Mutations in a small helical binder against a putative bacterial GMP synthase

The surface this binder covers is mostly helical. At its middle lies a greasy patch of phenylalanine and leucine, with a glycine and an alanine close by. Glutamines and an aspartate border that patch, and two lysines add positive charge, one of them on a neighbouring strand. The target is a putative GMP synthase from bacteria, and the chain used here may be only one domain of it. Every structure and every outcome described below was computed; none was measured in an assay.

Target sequence: MVLETQRLTLREMTQGDFLALCKILQDADVMYAYEGAFNLDEVQAWLDKQFKRYKEYGFGMWAVVLKETDKMIGQCGLSMQDYNNSKIMEVGYLFQKEYWHNGYASEAAIACKEYAFDKLNATEVYSIIRDTNTASQNVAIRNGMTCIDKFIKHYRGVDMPHVLFSVKKVL
Starting binder sequence: MKYEELTPKEQKKYDFLRRNAERLANRSGFTAEDFRNITPSQFRFMLEKGFFAPVGDLFKEAQ

This is the structural model for those sequences.
């Protein structure tokens, strides 16, 4: 267990999370901001990427587990991203569609921000969000973030406008 | 992929996995719901990648 909230636990993913991860990454409604759902090889590659991140950084995207049911309902965590020749710490979140509109993404994202400040000694955390992904932008705003930049990100052969949100640690 | 595109041996294993989801999930790190709802494509992918190794011997009981 990496961290805990009122309703959620966040832990490192394992290979046993593959099918739960498919419910997120293969769902076109969840993945619309990324120009479509993942195929099975892409889901496995994403999972393998998190295993490498855990080894390299001690963090990555974590399995979000609902305490009440003991089921993985989403992913939320921290990653290092390139921005303007620098490395920045991003908070990211994606949830299974059936668990939307319960405040779970905000609850997990806020906890990940606090973890980054308190345990990882981060002074600022970011979220990189496609300009059309209003729901994820609202989560960033509820996480105390403000928009500080807009830029084009090349993803899957397509140029996609993104907005950069951030929040600084208070003192 | 459709069920009919699995080979007869794969179909037996797929059916066995779904019928025995709770028992097999307890040994594998997956949930019973995951195994009950697994698609033929997901099943073949996991079979080819060896993701069922912890429960592989139990497929011999599918006969």
């Amino acid at each position: 267990m990496v961290l805990e909230t009122q309703r959620l636990t966040l832990r490192e993913m394992t290979q046993g999370d593959f099918l739960a991860l498919c419910k997120i990454l293969q769902d076109a409604d969840v993945m619309y901001a990324y120009e479509g759902a993942f195929n099975l090889d892409e889901v496995q590659a994403w999972l393998d990427k998190q295993f490498k991140r855990y080894k390299e950084y001690g963090f990555g995207m974590w399995a979000v587990v609902l305490k009440e049911t003991d089921k993985m309902i989403g992913q939320c965590g921290l990653s290092m991203q390139d921005y303007n020749n620098s490395k920045i710490m991003e908070v990211g979140y994606l949830f299974q569609k059936e668990y939307w509109h319960n405040g779970y993404a905000s609850e997990a994202a806020i906890a990940c921000k606090e973890y980054a400040f308190d345990k990882l000694n981060a002074t600022e955390v970011y979220s990189i969000i496609r300009d059309t992904n209003t729901a994820s932008q609202n989560v960033a705003i509820r996480n105390g973030m403000t928009c500080i930049d807009k830029f084009i990100k090349h993803y899957r052969g397509v140029d996609m406008p993104h907005v950069l949100f951030s929040v600084k640690k208070v003192l | 992929m459709k069920y009919e595109e699995l080979t007869p041996k794969e179909q037996k294993k797929y059916d066995f996995l779904r019928r025995n989801a709770e028992r097999l999930a307890n040994r594998s790190g997956f949930t019973a719901e995951d195994f009950r709802n697994i698609t033929p494509s997901q099943f073949r992918f996991m079979l080819e990648k060896g993701f069922f190794a912890p429960v592989g011997d139990l497929f011999k009981e599918a006969q």

In the starting model, the binder's Phe30 and Ile38, both in loops, sat against the target's Leu19, and Phe30 also met Gly16. On binder helix 2, Glu33 formed salt bridges with the target's Lys23 and Lys71, while Asp34 lay against Leu19. Helix 3 supplied Gln42, Phe45 and Met46, and helix 4 supplied Phe51. This design was the first incumbent.

The first mutant carried Ile38Asp + Phe45Trp + Lys49Tyr. In the incumbent, Ile38 packed on the target's Leu19, Phe45 filled a site lined by Phe18, Leu40, Asp41 and Gln44, and Lys49 grazed Asp41. Due to these mutations, the predicted interaction was severely undermined, and the starting design remained the incumbent. The model no longer placed the binder reliably, so there were no new contacts to read. One plausible contributor is Ile38Asp, which set a charge against a leucine.

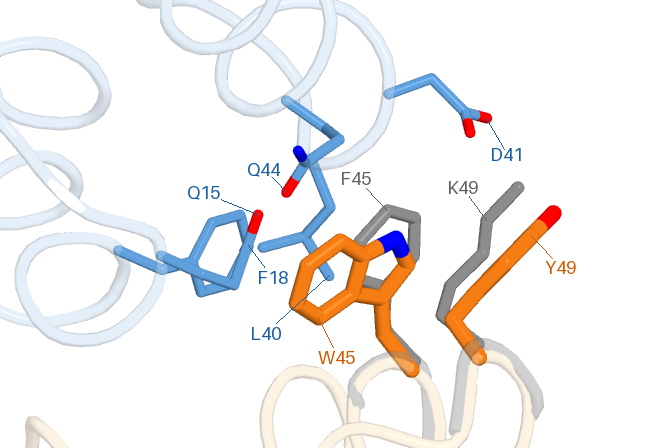
Close-up of Phe45Trp and Lys49Tyr near target residues Gln15, Phe18, Leu40, Asp41 and Gln44, with the old side chains gray, the new ones orange and the target's residues blue. These views use one predicted model apiece and draw its polar contacts as dashes; a bond that most other predictions lack is treated as absent in the text.

Next came Tyr3Arg + Glu10Gln + Gln42Thr. Binder residues 3 and 10 had no steady contact with the target, whereas Gln42, on helix 3, packed on the target's Leu19. So, the mutant versus the incumbent: it was predicted to bind far weaker, and it was dropped. Thr42 made only light contact with Phe18, Leu19 and Leu40, and Phe45 lost its packing on Gln44. Asp34 picked up a salt bridge with Lys23 as Glu33 gave one up. Threonine is shorter than glutamine, which probably explains the thinner contact.

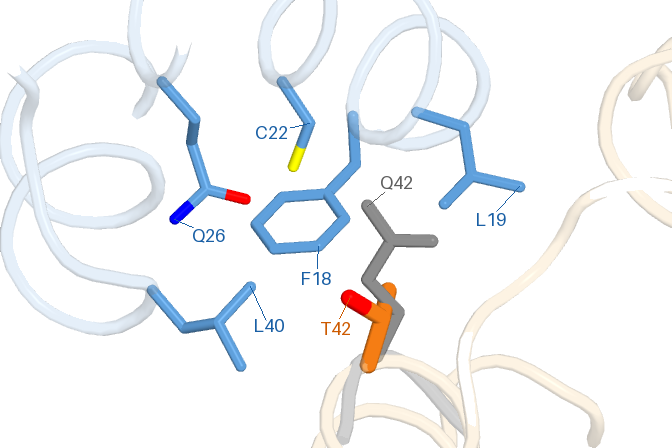
Close-up of Gln42Thr with target residues Phe18, Leu19, Cys22, Gln26 and Leu40.

Another mutant combined Phe35Tyr + Ser41Ala + Phe45Met + Phe51Tyr. Phe35 and Ser41 had only grazed the target, at Leu19 and Leu40 respectively. Phe45 held its four-residue site, and Phe51 packed on Gln15 and Gln44. With these mutations, the binder was expected to bind the target far less avidly, so the incumbent stood. No trustworthy pose emerged. Two aromatic contact residues had changed at once, and the model cannot say which mattered more.

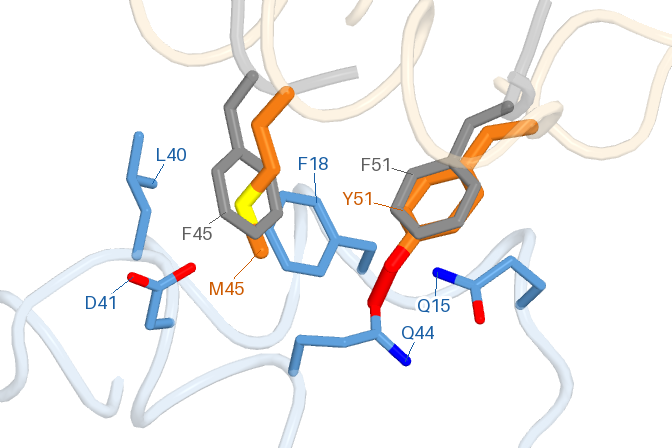
Close-up of Phe45Met and Phe51Tyr with target residues Gln15, Phe18, Leu40, Asp41 and Gln44.

Phe30Met + Glu33Leu + Phe35Ile + Phe51Trp followed. The old residues were Phe30 on Gly16 and Leu19, Glu33 bridging Lys23 and Lys71, Phe35 brushing Leu19, and Phe51 on Gln15 and Gln44. Introduced into this binder, the set was a predicted setback for binding and was not kept. Met30 and Ile35 reproduced the earlier contacts, and Trp51 even added Phe18. Leu33, however, only skimmed Lys71, although Asp34 gained a salt bridge with Lys23. An uncharged, greasy leucine beside two lysines is a poor match, and this may have contributed.

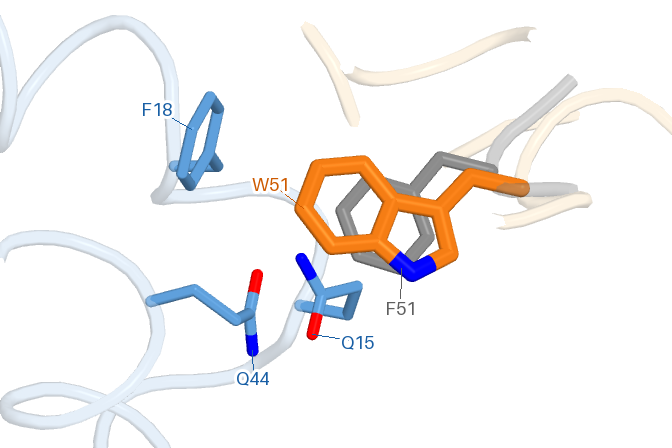
Close-up of Phe51Trp with target residues Gln15, Phe18 and Gln44.

The next mutant carried Phe35Ile + Ser41Leu + Phe51Thr. Phe35 and Ser41 were the light contacts to Leu19 and Leu40, and Phe51 was the helix 4 residue packed between Gln15 and Gln44. Under these mutations, predicted binding to the target was worse, and the incumbent stayed. Leu41 did pack on Leu40, but Ile35 and Thr51 had no steady contact. Asp34 took over the salt bridge with Lys23 that Glu33 lost. Threonine is much smaller than phenylalanine, so lost contact at position 51 is a likely part of the cost.

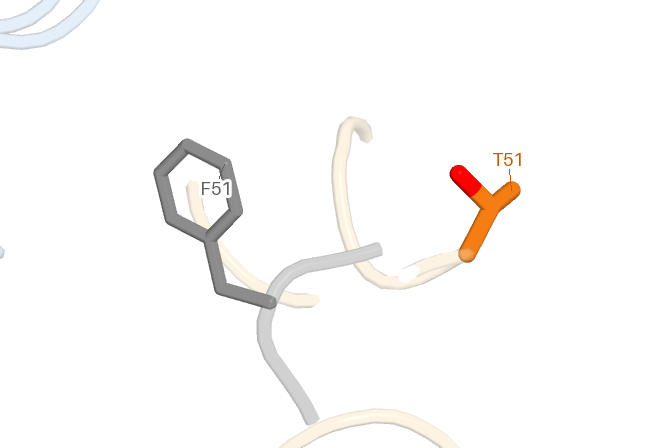
Close-up of Phe51Thr, with the old binder laid onto the new pose; no target residue is close enough to be drawn.

Phe30Leu + Ile38Lys + Phe45Tyr + Lys49Glu was then tried. These positions met, in turn, Gly16 and Leu19; Leu19 alone; the Phe18, Leu40, Asp41 and Gln44 site; and, faintly, Asp41. A quick pass on this mutant: it seemed to hurt predicted binding badly, and the incumbent was unchanged. The binder had no dependable position in the model. Lys49Glu placed a negative charge near the target's Asp41, and Ile38Lys put a charge by Leu19; either could have contributed.

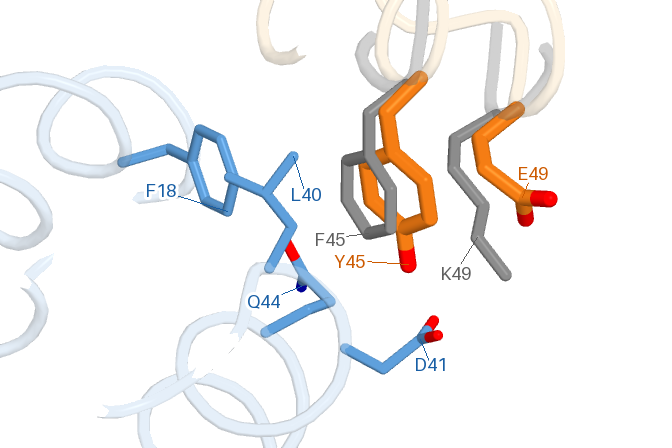
Close-up of Phe45Tyr and Lys49Glu with target residues Phe18, Leu40, Asp41 and Gln44.

Gln42Phe + Phe45His + Met46Ser + Lys49Arg altered four residues of helix 3. Gln42 packed on Leu19, Phe45 occupied its usual site, Met46 lay on Phe18 and Leu19, and Lys49 just reached Asp41. Due to these mutations, the predicted interaction was heavily undermined, and the mutant was set aside. Its pose could not be trusted. Met46Ser removed much of a greasy side chain facing greasy target residues, a probable loss, but the other mutations cannot be separated from it.

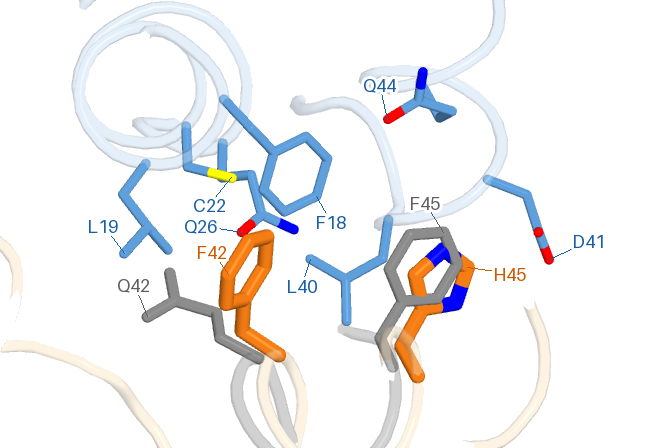
Close-up of Gln42Phe and Phe45His with target residues Phe18, Leu19, Cys22, Gln26, Leu40, Asp41 and Gln44.

Glu4Ser + Lys9Leu + Phe30Ile + Phe35Leu came next. Residues 4 and 9 had no steady contact with the target. Phe30 packed on Gly16 and Leu19, and Phe35 touched Leu19 lightly. So, the mutant versus the incumbent: it was predicted to bind tighter, and it became the new incumbent. The contacts do not readily explain this. Ile30 kept Gly16 but not Leu19, and Leu35 had no steady contact. Asp34 now bridged Lys23, leaving Glu33 with Lys71. The benefit belongs to the four mutations together.

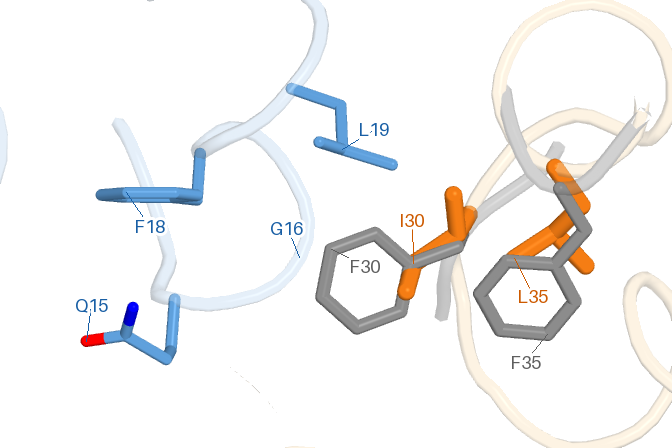
Close-up of Phe30Ile and Phe35Leu with target residues Gln15, Gly16, Phe18 and Leu19.

On this new background, Ile30Tyr + Gln42Thr + Asp57Glu was modelled. Ile30 packed on Gly16, Gln42 packed on Leu19 and hydrogen-bonded to Gln26, and Asp57 had no steady contact. With these mutations, the binder was expected to bind the target less avidly, so the incumbent was retained. Tyr30 reached both Gly16 and Leu19, and Phe51 gained Phe18. Thr42, however, packed on Leu40 instead of Leu19, and Ile38 also lost Leu19. The shorter threonine again offers a reasonable, if partial, explanation.

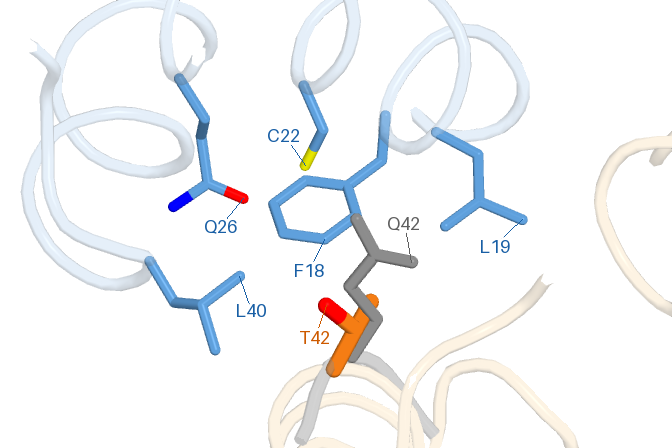
Close-up of Gln42Thr with target residues Phe18, Leu19, Cys22, Gln26 and Leu40.

Arg19Lys + Glu33Asp + Gln42Thr + Val55Leu was another combination. Arg19 and Val55 lay away from steady contact, Glu33 bridged Lys71, and Gln42 met Leu19 and Gln26. Introduced into this binder, the set was a large predicted setback, and the incumbent held. Asp33 preserved the salt bridge with Lys71, and Phe51 gained contact with Phe18. Thr42 touched Phe18, Leu19 and Leu40 only lightly. With the charge at position 33 intact, the weakened contact at position 42 is the likelier culprit.

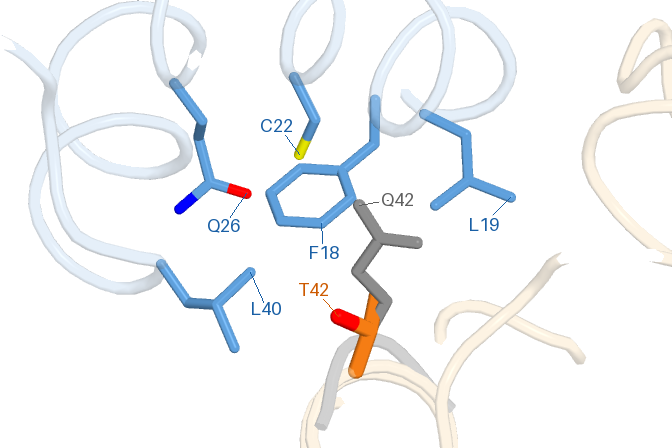
Close-up of Gln42Thr in the mutant that also carried Glu33Asp, with target residues Phe18, Leu19, Cys22, Gln26 and Leu40.

Gln42Tyr + Met46Glu + Lys49Glu + Phe51Leu followed. The residues replaced were Gln42 on Leu19 and Gln26, Met46 on Phe18 and Leu19, Lys49 at the edge of Asp41, and Phe51 on Gln15 and Gln44. Under these mutations, predicted binding to the target was far worse, and nothing was carried forward. The modelled complex lost any clear arrangement. Met46Glu set a charge against a greasy patch, which may have been costly, though three other mutations accompanied it.

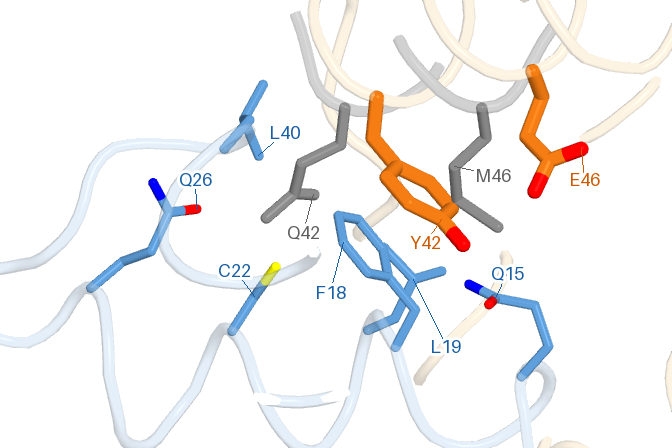
Close-up of Gln42Tyr and Met46Glu with target residues Gln15, Phe18, Leu19, Cys22, Gln26 and Leu40.

The next mutant had Glu33Ala + Phe45Trp + Lys49Leu. Glu33 held Lys71, Phe45 sat among Phe18, Leu40, Asp41 and Gln44, and Lys49 brushed Asp41. A quick pass on this mutant: it seemed to hurt predicted binding severely, leaving the incumbent in place. The model settled on no firm pose. Tryptophan is bulkier than phenylalanine and may not have suited the site around Phe45, but the loss of two binder charges came with it.

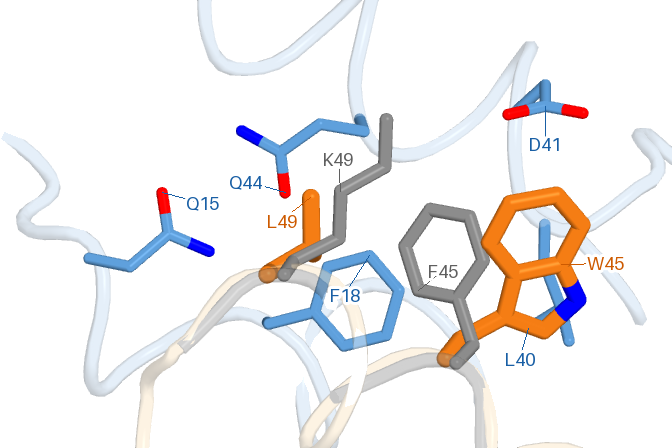
Close-up of Phe45Trp and Lys49Leu with target residues Gln15, Phe18, Leu40, Asp41 and Gln44.

Ile30Phe + Glu33Tyr + Asp34Ser + Lys49Arg restored the original phenylalanine at position 30 while changing helix 2. Ile30 packed on Gly16, Glu33 bridged Lys71, Asp34 both packed on Leu19 and bridged Lys23, and Lys49 grazed Asp41. Due to these mutations, the predicted interaction was profoundly undermined, and the incumbent remained. No interface could be read with confidence. The mutant had removed both acids facing the target's lysines, a plausible reason for the loss.

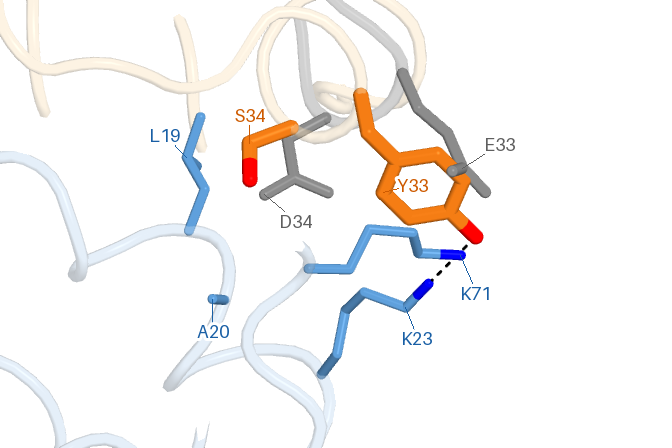
Close-up of Asp34Ser and Glu33Tyr with target residues Leu19, Ala20, Lys23 and Lys71.

Glu33Asp + Gln42Leu + Phe45Met was also modelled. Glu33 made the Lys71 salt bridge, Gln42 packed on Leu19 and hydrogen-bonded to Gln26, and Phe45 filled its four-residue site. So, the mutant versus the incumbent: it was predicted to bind far weaker and was discarded. Its placement on the target was unresolved. Glu33Asp kept the negative charge, so suspicion falls on the other two mutations, perhaps through the loss of Phe45's aromatic ring.

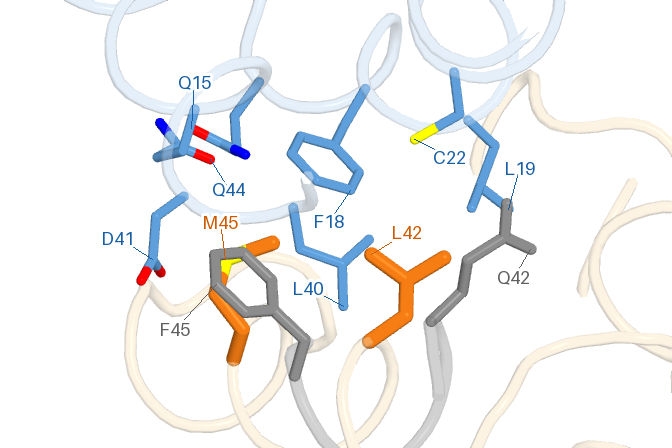
Close-up of Phe45Met and Gln42Leu with target residues Gln15, Phe18, Leu19, Cys22, Leu40, Asp41 and Gln44.

Gln42Trp + Phe45Leu + Lys49Gln + Phe51Ile altered helices 3 and 4 together. Gln42 contacted Leu19 and Gln26, Phe45 its usual four residues, Lys49 faintly Asp41, and Phe51 Gln15 and Gln44. With these mutations, the binder was expected to bind the target far less avidly, and the incumbent was kept. The predicted complex was too uncertain to interpret. Both aromatic rings had been exchanged for aliphatic side chains, which could account for some of the loss.

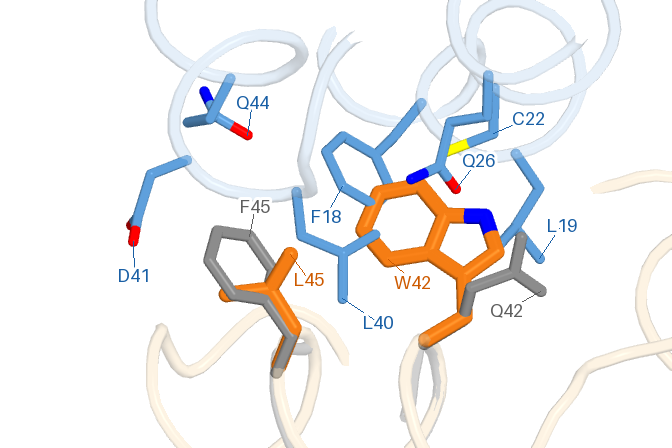
Close-up of Gln42Trp and Phe45Leu with target residues Phe18, Leu19, Cys22, Gln26, Leu40, Asp41 and Gln44.

Ile30Val + Glu33Ala + Phe51His was the next mutant. Ile30 packed on Gly16, Glu33 bridged Lys71, and Phe51 packed on Gln15 and Gln44. Introduced into this binder, the set was predicted to be about neutral for binding, and the incumbent was retained. Val30 still packed on Gly16, and Ala33 had no steady contact. His51 hydrogen-bonded to Gln15 and Gln44 and packed on Gln15 and Phe18. Histidine is both aromatic and polar, which suits glutamine neighbours and may have offset the lost salt bridge.

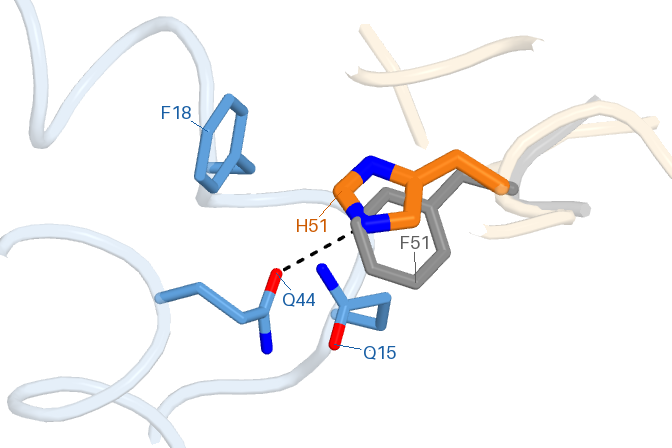
Close-up of Phe51His with target residues Gln15, Phe18 and Gln44.

Ile38Val + Phe45Ile + Met46Gln came after that. Ile38 packed on Leu19, Phe45 on Phe18, Leu40, Asp41 and Gln44, and Met46 on Phe18 and Leu19. Under these mutations, predicted binding to the target was far worse, and the incumbent did not change. Again the model gave no reliable pose. Ile38Val was a mild change, so the loss more likely came from replacing Phe45's ring, Met46's greasy side chain, or both.

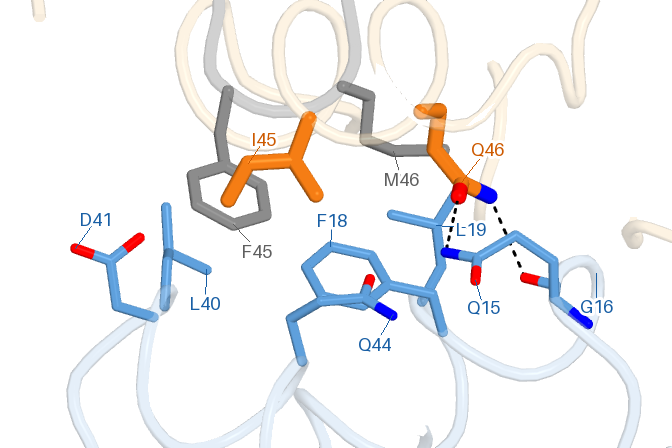
Close-up of Phe45Ile and Met46Gln with target residues Gln15, Gly16, Phe18, Leu19, Leu40, Asp41 and Gln44.

Thr31Ala + Ser41Glu + Val55Leu was tried next. Thr31 and Val55 had no steady contact with the target, and Ser41 only brushed Leu40. A quick pass on this mutant: it seemed to help predicted binding, and it became the incumbent. Glu41 now packed on Leu40, while Ala31 and Leu55 still had no steady contact. Glutamate's longer side chain probably gave the fuller contact, though the other two mutations may have shared in the gain.

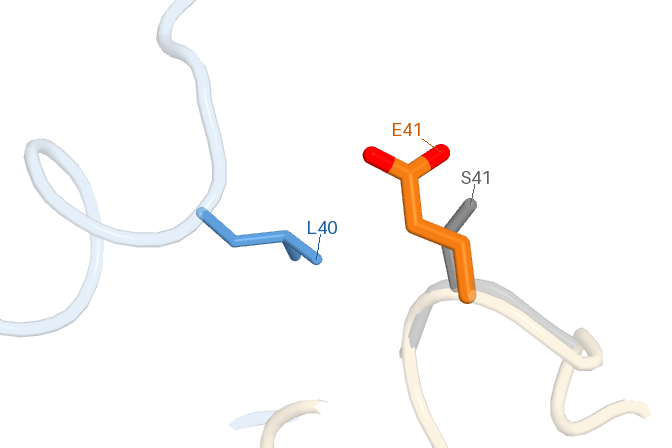
Close-up of Ser41Glu with target residue Leu40.

On that background, Lys12Arg + Glu33Asp + Gln42Thr was modelled. Lys12 had no steady contact, Glu33 bridged Lys23 and Lys71, and Gln42 packed on Leu19. Due to these mutations, the predicted interaction was strongly undermined, and the mutant was rejected. Asp33 kept only Lys71, Thr42 packed on Leu40 rather than Leu19, and Phe51 gained Phe18. The short threonine at position 42 is again a likely cause, with the lost Lys23 bridge a possible second one.

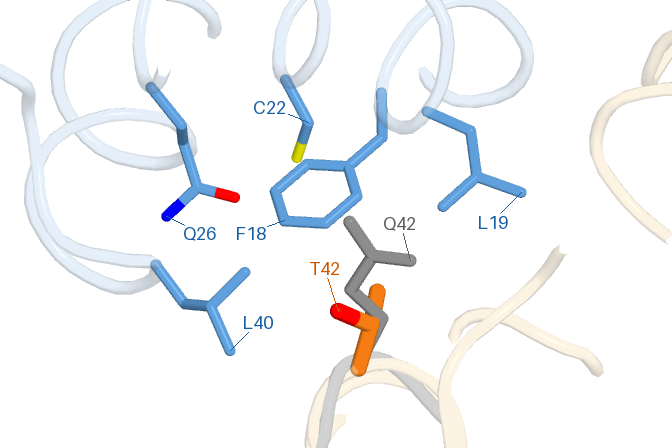
Close-up of Gln42Thr in the mutant that also carried Lys12Arg and Glu33Asp, with target residues Phe18, Leu19, Cys22, Gln26 and Leu40.

The best design overall was therefore the mutant carrying Thr31Ala + Ser41Glu + Val55Leu on top of Glu4Ser + Lys9Leu + Phe30Ile + Phe35Leu. It was predicted to bind far better than the starting design, with a confidently modelled interface.

Final binder sequence: MKYSELTPLEQKKYDFLRRNAERLANRSGIAAEDLRNITPEQFRFMLEKGFFAPLGDLFKEAQ

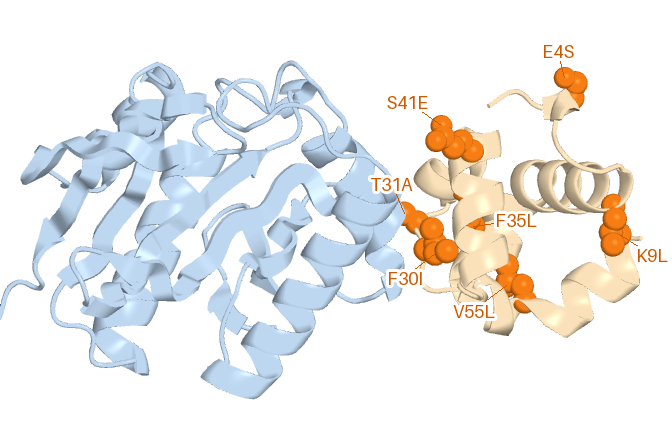
The whole final complex, with the target pale blue, the binder pale orange and the side chains that differ from the start shown as orange spheres.

For this target, the predictions favor a greasy core on the binder with acids beside it. Phe45 is the broadest contact, and every mutant that replaced it, whether with another aromatic or an aliphatic residue, was predicted to be far worse, though never with Phe45 changed alone. Ile38 and Met46 call for greasy side chains against Leu19 and Phe18; charged or polar replacements appeared only in mutants that fared badly. Gln42 is the clearest lesson: threonine there lost ground in all four mutants that carried it, usually beside mutations away from the interface. Larger or greasier replacements also failed, but always in company.

Position 30 accepted isoleucine, and valine in a neutral mutant, against Gly16. At position 51, an aromatic that can meet Gln15 and Gln44 looks suitable; phenylalanine served, and histidine was tolerated, while threonine lost the contact. At position 41, a side chain long enough to pack on Leu40 is worth having, with glutamate the favored example. Acids at positions 33 and 34 match Lys23 and Lys71, but the neutral mutant with Ala33 suggests that Glu33 is helpful rather than essential. What to avoid, on these predictions, is shortening Gln42, placing charge against the Phe18 and Leu19 patch, and disturbing Phe45. Lys49 changed only in mutants that failed, always alongside other contact residues, so its own role remains open.